Target, a hemerythrin-like domain-containing protein from Bdellovibrionales: MAENFLKWDPNLYGVNIATMDAEHKQLVEYMNQLHTNVENKASKAILQKSLTDLFNYTLKHFKDEEELFKKIPNYSFKNAHVKIHEDLIAKLKTYAATFEKTGTFPPDFFVFLKVWLTAHIAGIDMKYSNALYNKAA

Starting binder, an 82-residue minibinder: QSAEEAAKRLLRLAKNLPPDMRWAIKIAIDLFRDIAEGNGEEDEESEKQRRRMRAMLIILAENVDDPEVRKALRELLKAIYQ

Modelled complex:
Amino acid sequence: MAENFLKWDPNLYGVNIATMDAEHKQLVEYMNQLHTNVENKASKAILQKSLTDLFNYTLKHFKDEEELFKKIPNYSFKNAHVKIHEDLIAKLKTYAATFEKTGTFPPDFFVFLKVWLTAHIAGIDMKYSNALYNKAA
Amino acid sequence: QSAEEAAKRLLRLAKNLPPDMRWAIKIAIDLFRDIAEGNGEEDEESEKQRRRMRAMLIILAENVDDPEVRKALRELLKAIYQ
């Protein structure tokens, strides 16, 4: 029986852009891998690799989104969206620094990932899809 | 009693939450208010937005550790489903 920390749901996390949907799904998979390794009490080295993989993919994904923003005429939330990316990266760095010192993740880390992913993708990312397809108002 | 009254109560209660949860709740309420103000019509696209917003509220209610905030999230969900 597969136990998922996050269940991929295209109705919740999809933004109607095939490349971005694939990247959102991959982000979900990295988050689930880290969660599984923590649940299985994997070594610090394995946990560190899982965290690094998630962090590097998050950076790649945000870079890909920000390149996409440049190609969307009249995306009025572009600068605010970039700021949201910067704030999320800074927060993840804080959790990573805590993990480096303690070897563990605090109980609220996975709540943060789930809540952050949901609010960002479902609540914020849909804005660039709407702008691309000119569905404002 | 009303969905807007539930949203206002939720915002007051959320002020004492950790910043990440407070941010996520604000995003959900902003989306609720956009939908409630008629930014979407009674078409299929507006209904998809409502389903997305409801799913977000369910996830937040399942993950908040404050019982009063959790209750307020569930009250907003109940008001929206009506």

The site is a largely nonpolar helical surface running from Val111 to Met126 of the target, flanked by Ile84 and Lys91 on one side and the segment around Leu12 on the other. The binder meets it with its second helix, through Asp20, Met21, Trp23 and Ile27, and its third, through Arg52, Ala55, Met56, Ile59 and Leu60. All structures and binding effects described here come from prediction, with none measured. Each step makes substitutions in the parent sequence, the best binder up to that point, and is compared with it.

The first step combines A24Y, Q49E and N63H, and the variant is predicted to bind much more weakly. In the parent, Ala24 only grazes the target's Val115 and Ala119, Asn63 lies loosely by the target's Val111, Lys114 and Val115, and Gln49 has no lasting partner. The variant cannot be placed reliably on the target. Crowding by the new rings is plausible, but no single substitution can be blamed.

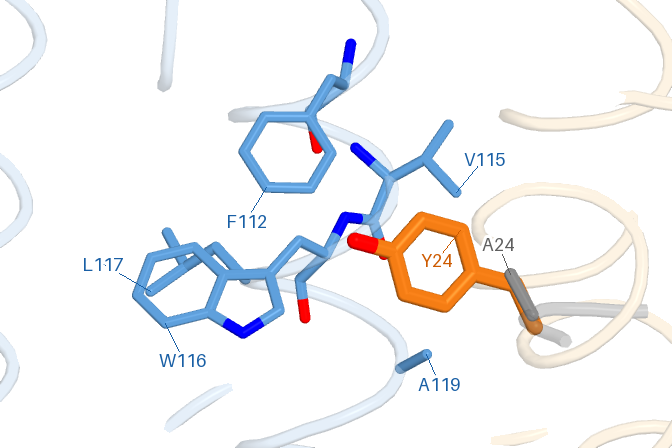
A24Y overlaid on the parent's pose near target Val115, Trp116 and Ala119, with the old side chain gray, the new one orange and target residues blue. Throughout, dashed lines are the polar contacts of just the one model drawn; some don't hold up in repeat predictions, and the text doesn't count them.

With D20N, computed binding goes down. The binder's Asp20 rests against the target's Phe112 and forms a salt bridge with its Lys91. Asparagine is similar in shape and keeps the Phe112 contact, but has no charge, so it probably gives up the ion pair for nothing in return.

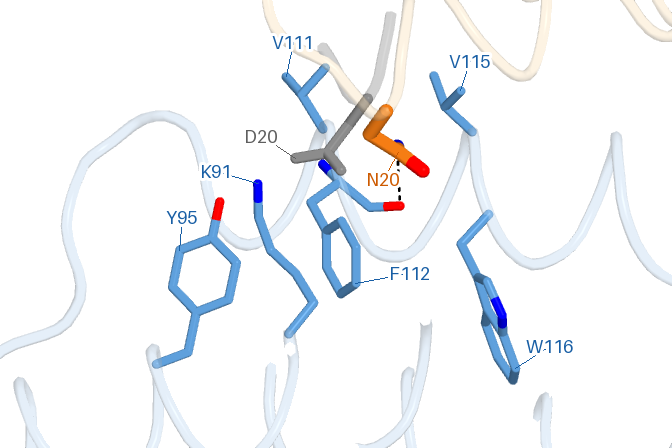
D20N beside target Lys91, Val111 and Phe112.

A55V is predicted to be harmful. Both alanine and valine touch the target's Leu12, but elsewhere the binder's Met21 loses target Val115 and its Arg52 loses a hydrogen bond to the backbone of target Asn11. The branched side chain may nudge the binder out of position.

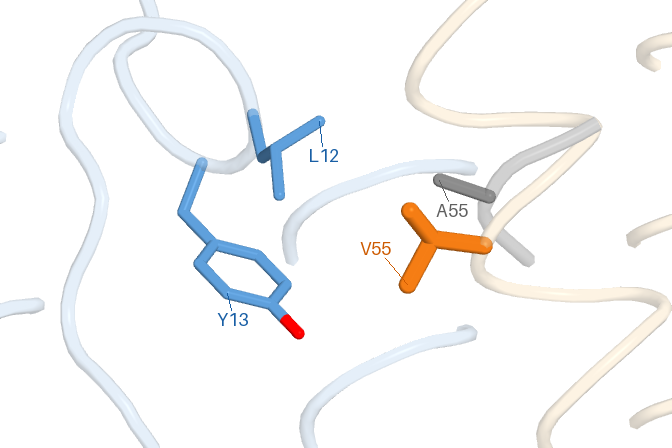
A55V next to target Leu12 and Tyr13.

A24M on its own is predicted to bind far more weakly. Alanine makes only glancing contact with the target's Val115 and Ala119, and with methionine no dependable complex emerges. The likely reading is that this gap is too shallow for a long side chain, even a flexible, nonpolar one.

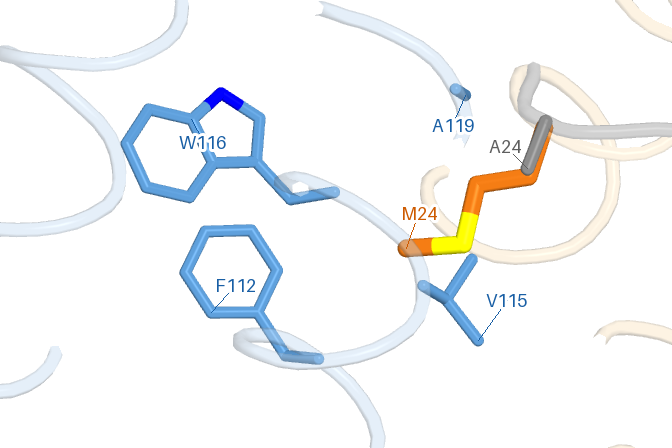
A24M superimposed on the parent's pose, near target Val115, Trp116 and Ala119.

Computed binding drops sharply with R52Q. The parent's Arg52 hydrogen-bonds to the backbone of the target's Asn11, Leu12 and Gly14, while lying against Leu12, Ala122 and Met126. With glutamine the binding mode becomes uncertain. Although it too can donate hydrogen bonds, it is shorter and neutral, and presumably cannot span the same groups.

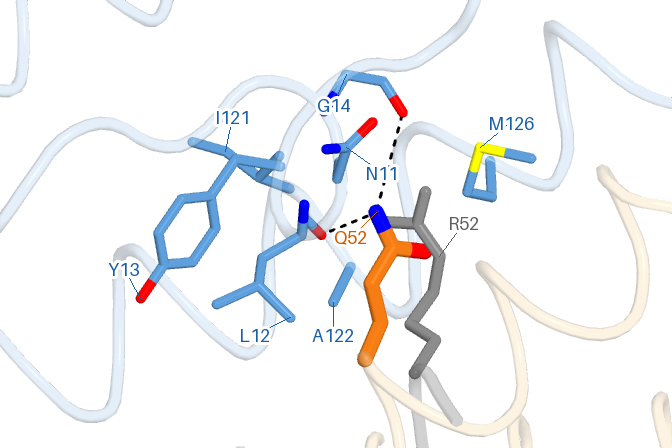
R52Q among target Asn11, Leu12, Gly14, Ala122 and Met126.

The next step, I27V, gives a binder predicted to bind more tightly. Valine meets the same target residues as isoleucine: Ala119, Gly123 and Ile124. The contacts do not explain the gain, though a smaller side chain may sit more easily against this flat stretch of helix. Val27 enters the parent sequence.

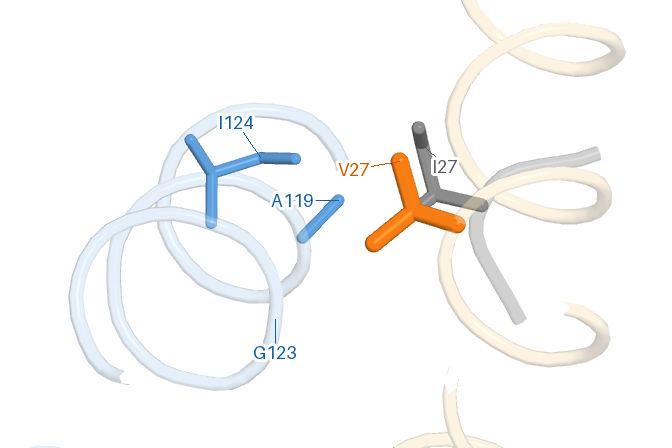
I27V facing target Ala119, Gly123 and Ile124.

Together, W23F, V27W and R52L are predicted to be very harmful. In the parent, Trp23 spreads across the target's Ile84, Trp116, Ala119, His120 and Ile124, Val27 sits close to the target helix, and Arg52 bonds to the target backbone. The variant shrinks the first, greatly enlarges the second and removes the hydrogen-bond donors of the third. It has no well-defined placement, and any of these changes could be responsible.

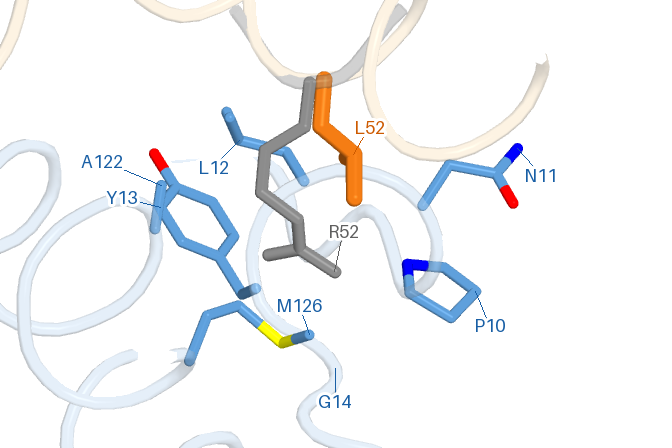
R52L laid onto the parent's pose near target Asn11, Leu12, Gly14 and Met126.

N63I is predicted to weaken binding greatly. The parent's Asn63 touches target Val115, and isoleucine reaches Lys114 as well. However, the binder's Trp23 loses target Trp116 and its Leu60 loses target Val115. An added contact at the edge appears to come at the expense of more central ones.

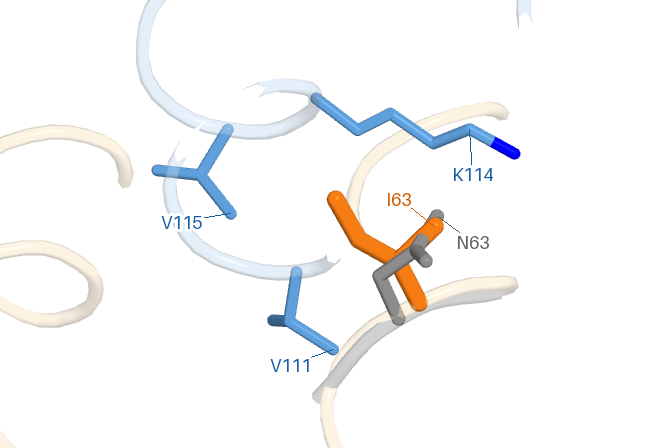
N63I alongside target Val111, Lys114 and Val115.

When Q49V, A55M and M56D are made together, computed binding falls steeply. The parent's Gln49 only brushes target Asn130, Ala55 meets target Leu12, and Met56 covers target Thr118 and Ala122. No trustworthy arrangement is found for the variant. Burying an aspartate without a countercharge is generally costly, but its effect cannot be separated from the others.

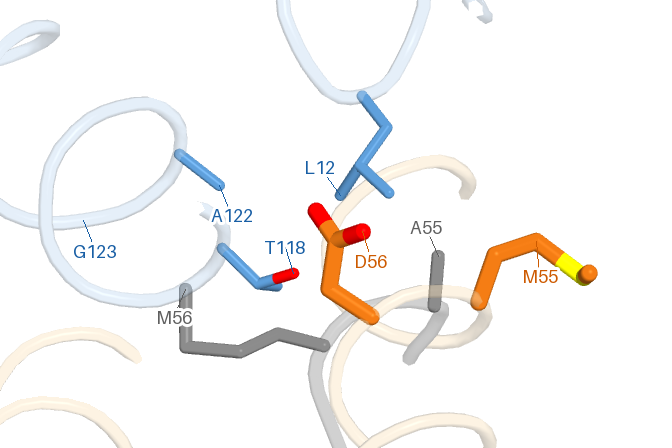
M56D and A55M overlaid on the parent's pose, with target Leu12, Thr118 and Ala122.

The R52M variant is predicted to bind much more weakly. Methionine resembles the long nonpolar stem of arginine, which lies against the target's Leu12, Ala122 and Met126, but cannot donate its hydrogen bonds to the target backbone. The complex becomes ill defined, suggesting that the stem alone is insufficient.

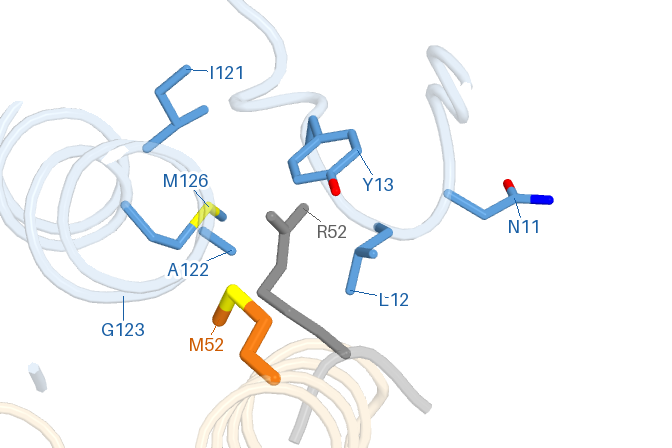
R52M near target Asn11, Leu12, Ala122 and Met126.

Computed binding goes down with M21A, W23F and A55S. The binder's Ala21 no longer reaches target Val115, Phe23 keeps target Ile84, Ala119 and His120 but loses Trp116 and Ile124, and Ser55 hardly meets target Leu12. The binder's Asp34 gains a salt bridge to target Lys127, and Arg52 gains hydrogen bonds to the backbone of target Ile121 and Ala122. These apparently fail to repay the combined loss of nonpolar contact.

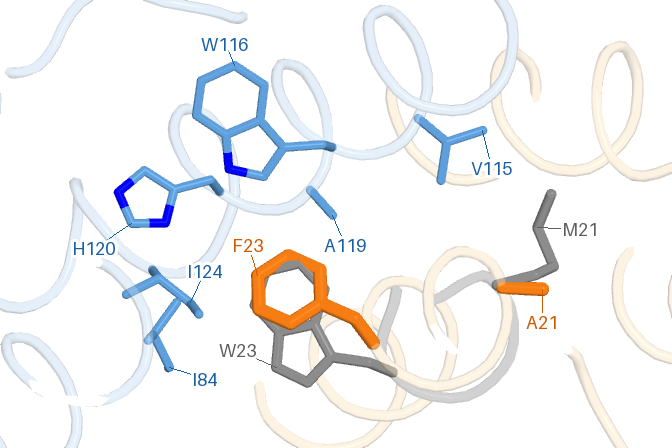
W23F and M21A by target Ile84, Val115, Trp116, His120 and Ile124.

R52F is predicted to be strongly harmful. Phenylalanine offers a broad nonpolar face for the target's Leu12 and Met126, but nothing to replace arginine's hydrogen bonds, and the binder finds no convincing position. As with glutamine and methionine, the inference is that this spot needs both reach and a strongly donating tip.

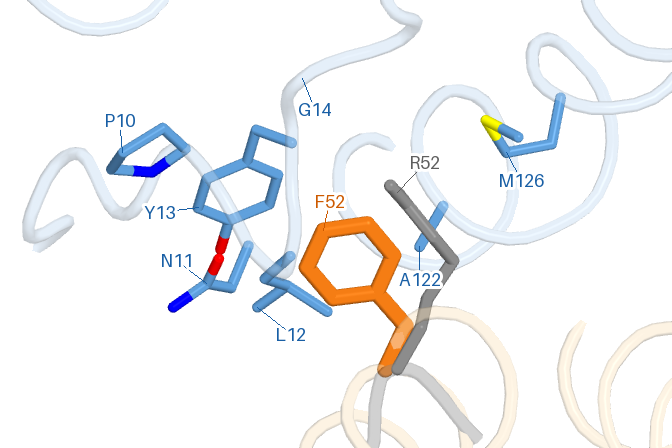
R52F set onto the parent's pose beside target Leu12, Gly14, Ala122 and Met126.

With D20Y, computed binding goes up. The salt bridge to target Lys91 disappears, but the ring extends the contact with target Phe112 to Val111 and Val115. Asparagine gave up the same charge without compensation, whereas tyrosine seems to more than repay it by covering a nonpolar patch. The parent sequence now carries Tyr20 and Val27.

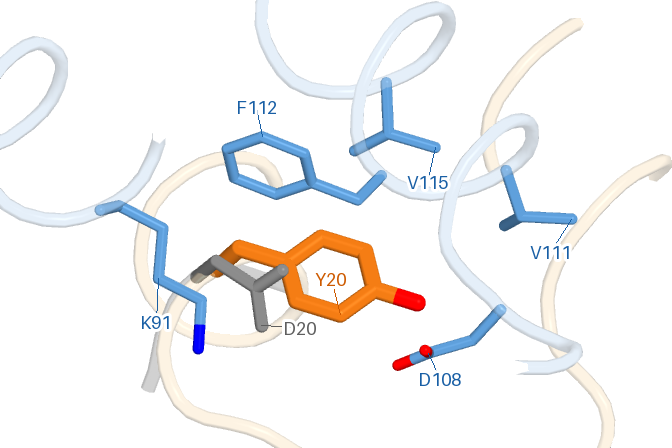
D20Y with target Lys91, Val111, Phe112 and Val115.

Y20L is predicted to bind more weakly. Leucine keeps the target's Phe112 and Val115 but trades Val111 for Trp116, while the binder's Asn63 picks up Val111. Since the side chain remains nonpolar, the result suggests that the size and flat shape of the ring matter too.

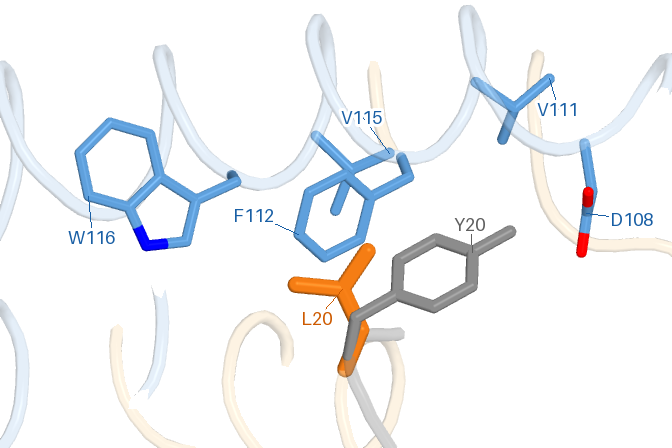
Y20L against target Val111, Phe112, Val115 and Trp116.

P19S is predicted to be harmless, leaving computed binding about the same. Neither proline nor serine makes steady contact with the target. A salt bridge between the binder's Glu45 and target Lys135 disappears with little apparent cost. The parent sequence keeps its proline.

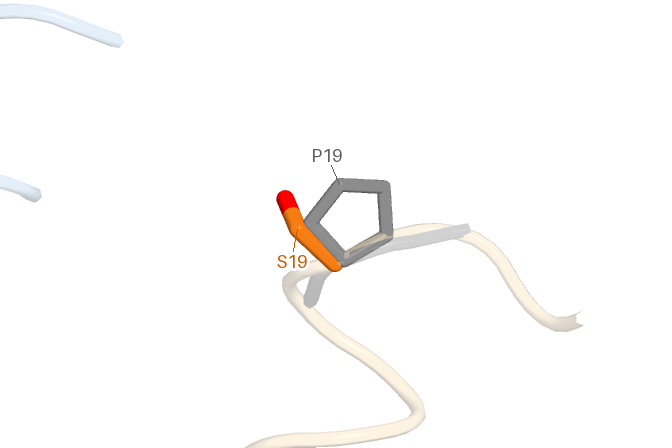
P19S, with no target residue close enough to be drawn.

The combination of A55N, M56L and D65R is predicted to be helpful. Where Ala55 now only skims target Leu12, asparagine lies against it and hydrogen-bonds to target Tyr13. Leu56 retains methionine's contacts with target Thr118 and Ala119 but not Ala122, which the binder's Leu31 takes up. Position 65, in a binder loop, has no steady partner before or after.

The rest of the interface also shifts. The binder's Glu45 exchanges target Lys135 for a hydrogen bond to Asn16, and Asn63 gains target Val111, while Trp23 loses target Ile84 and Val27 loses target Ile124. The Tyr13 bond is an appealing explanation, but the gain belongs to the substitutions as a set, and all three join the parent sequence.

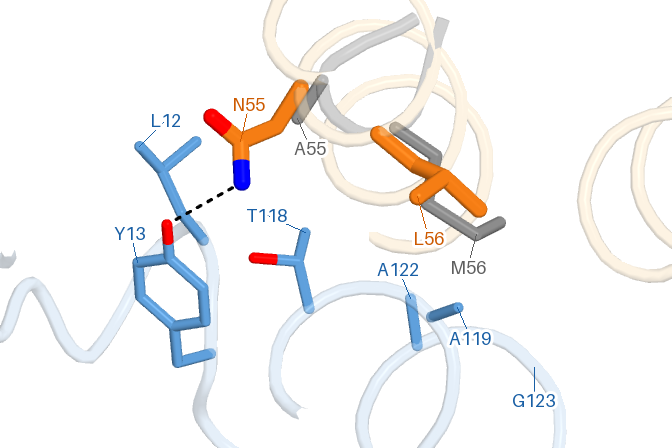
M56L and A55N near target Leu12, Tyr13, Thr118 and Ala119.

A24S, V27I and R52W together lower computed binding greatly. Ser24, like alanine, only grazes the target, and Ile27 trades target Ala119 for Ile124. Trp52 keeps target Ala122 but loses Met126 and the hydrogen bond to the Gly14 backbone. The binder also loses its bonds to target Tyr13 and Asn16 and its Leu31 contact with Ala122, although Trp23 regains target Ile84. Earlier steps make the loss of arginine a likely contributor, but it is not isolated here.

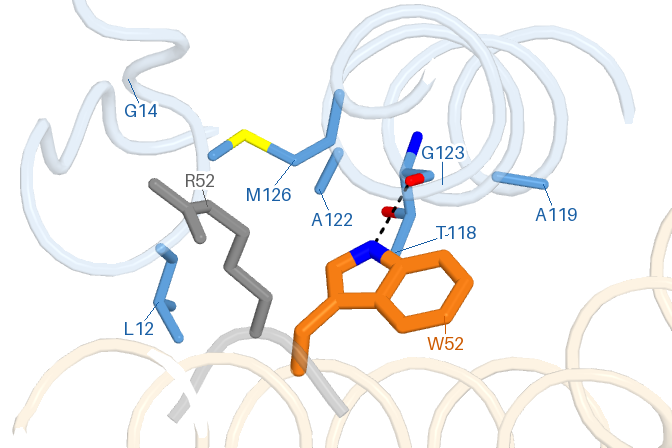
R52W among target Leu12, Gly14, Ala122 and Met126.

A variant with Y20I, E45Q and N63W is predicted to bind far more weakly. Ile20, like leucine before it, exchanges target Val111 for Trp116. Gln45 hydrogen-bonds to target Asn130 instead of Asn16, and Trp63 adds target Lys114 to the Val111 contact. The binder's Leu31 slides from target Ala122 to Gly123, and Arg52 regains target Leu12. The interface is rearranged rather than lost, and the contacts do not readily explain so large a drop.

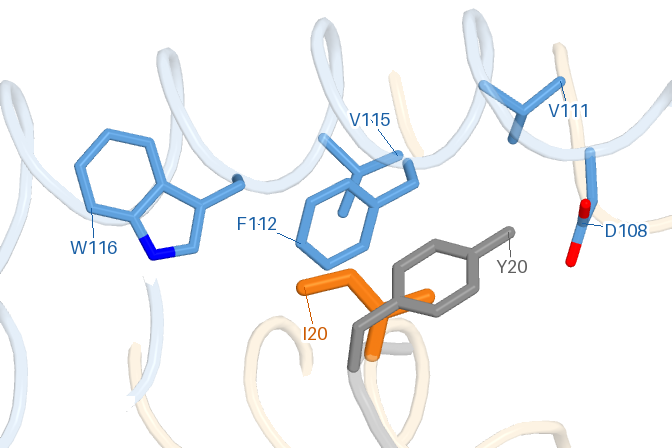
Y20I beside target Val111, Phe112, Val115 and Trp116.

Y20Q is predicted to be very harmful. Glutamine keeps only Phe112 of the target patch that tyrosine covers. Farther away, the binder's Glu45 and Lys48 lose their hydrogen bonds to target Asn16 and Leu31 leaves target Ala122, while earlier contacts with target Ile84, Ile124 and Lys135 return. A neutral amide offers neither an ion pair nor a broad nonpolar face, which may explain why both asparagine and glutamine fare poorly here.

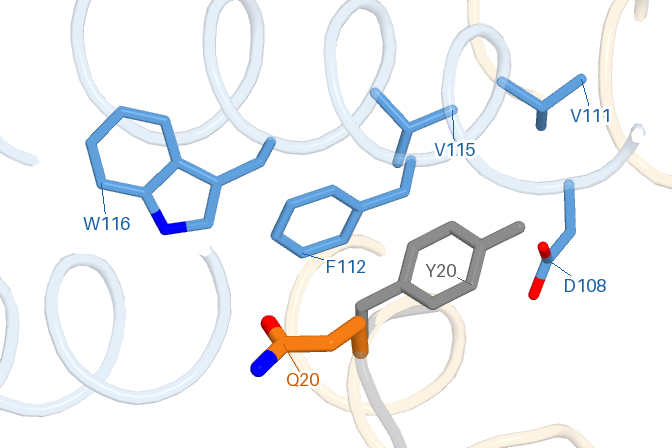
Y20Q near target Val111, Phe112 and Val115.

The best design overall carries D20Y, I27V, A55N, M56L and D65R. It is predicted to bind much more tightly than the starting binder, with a confidently modelled interface.

Final binder: QSAEEAAKRLLRLAKNLPPYMRWAIKVAIDLFRDIAEGNGEEDEESEKQRRRMRNLLIILAENVRDPEVRKALRELLKAIYQ

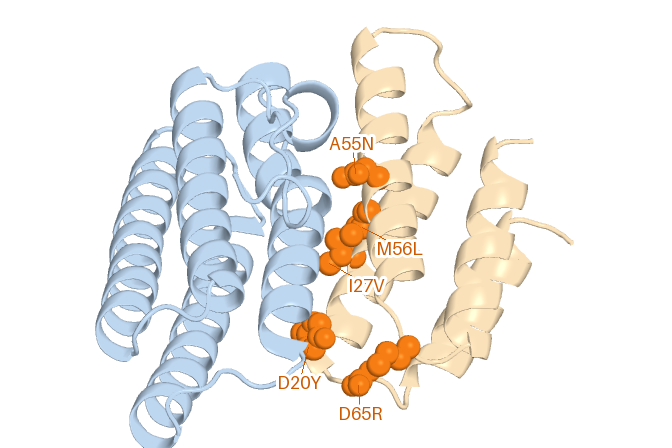
The whole final complex, with the target pale blue, the binder pale orange and side chains that differ from the start as orange spheres.

The predictions favor a binder that covers the target's nonpolar helical surface closely and secures the neighboring segment with hydrogen bonds. On the binder's second helix, they favor tyrosine at 20 over target Val111, Phe112 and Val115, and a small side chain at 24 and at 27, where valine faces target Ala119 and Gly123. Trp23 spans target Trp116, Ala119, His120 and Ile124, and Met21 adds cover on Val115, though neither was changed alone.

On the third helix, the clearest preference is for arginine at 52, which bonds to the backbone of target Gly14 and lies against Ala122 and Met126. Asn55 at target Leu12 and Tyr13 and Leu56 at target Thr118 and Ala119 are supported only as a set with Arg65. The binder's Leu31, Ile59, Leu60 and Asn63 complete the contact along the target helix, while Glu45 and Lys48 bond to target Asn16. The predictions argue against replacing Arg52, lengthening Ala24, putting a neutral amide at 20, or introducing valine at 55 or isoleucine at 63, where extra nonpolar bulk seems to disturb contacts elsewhere.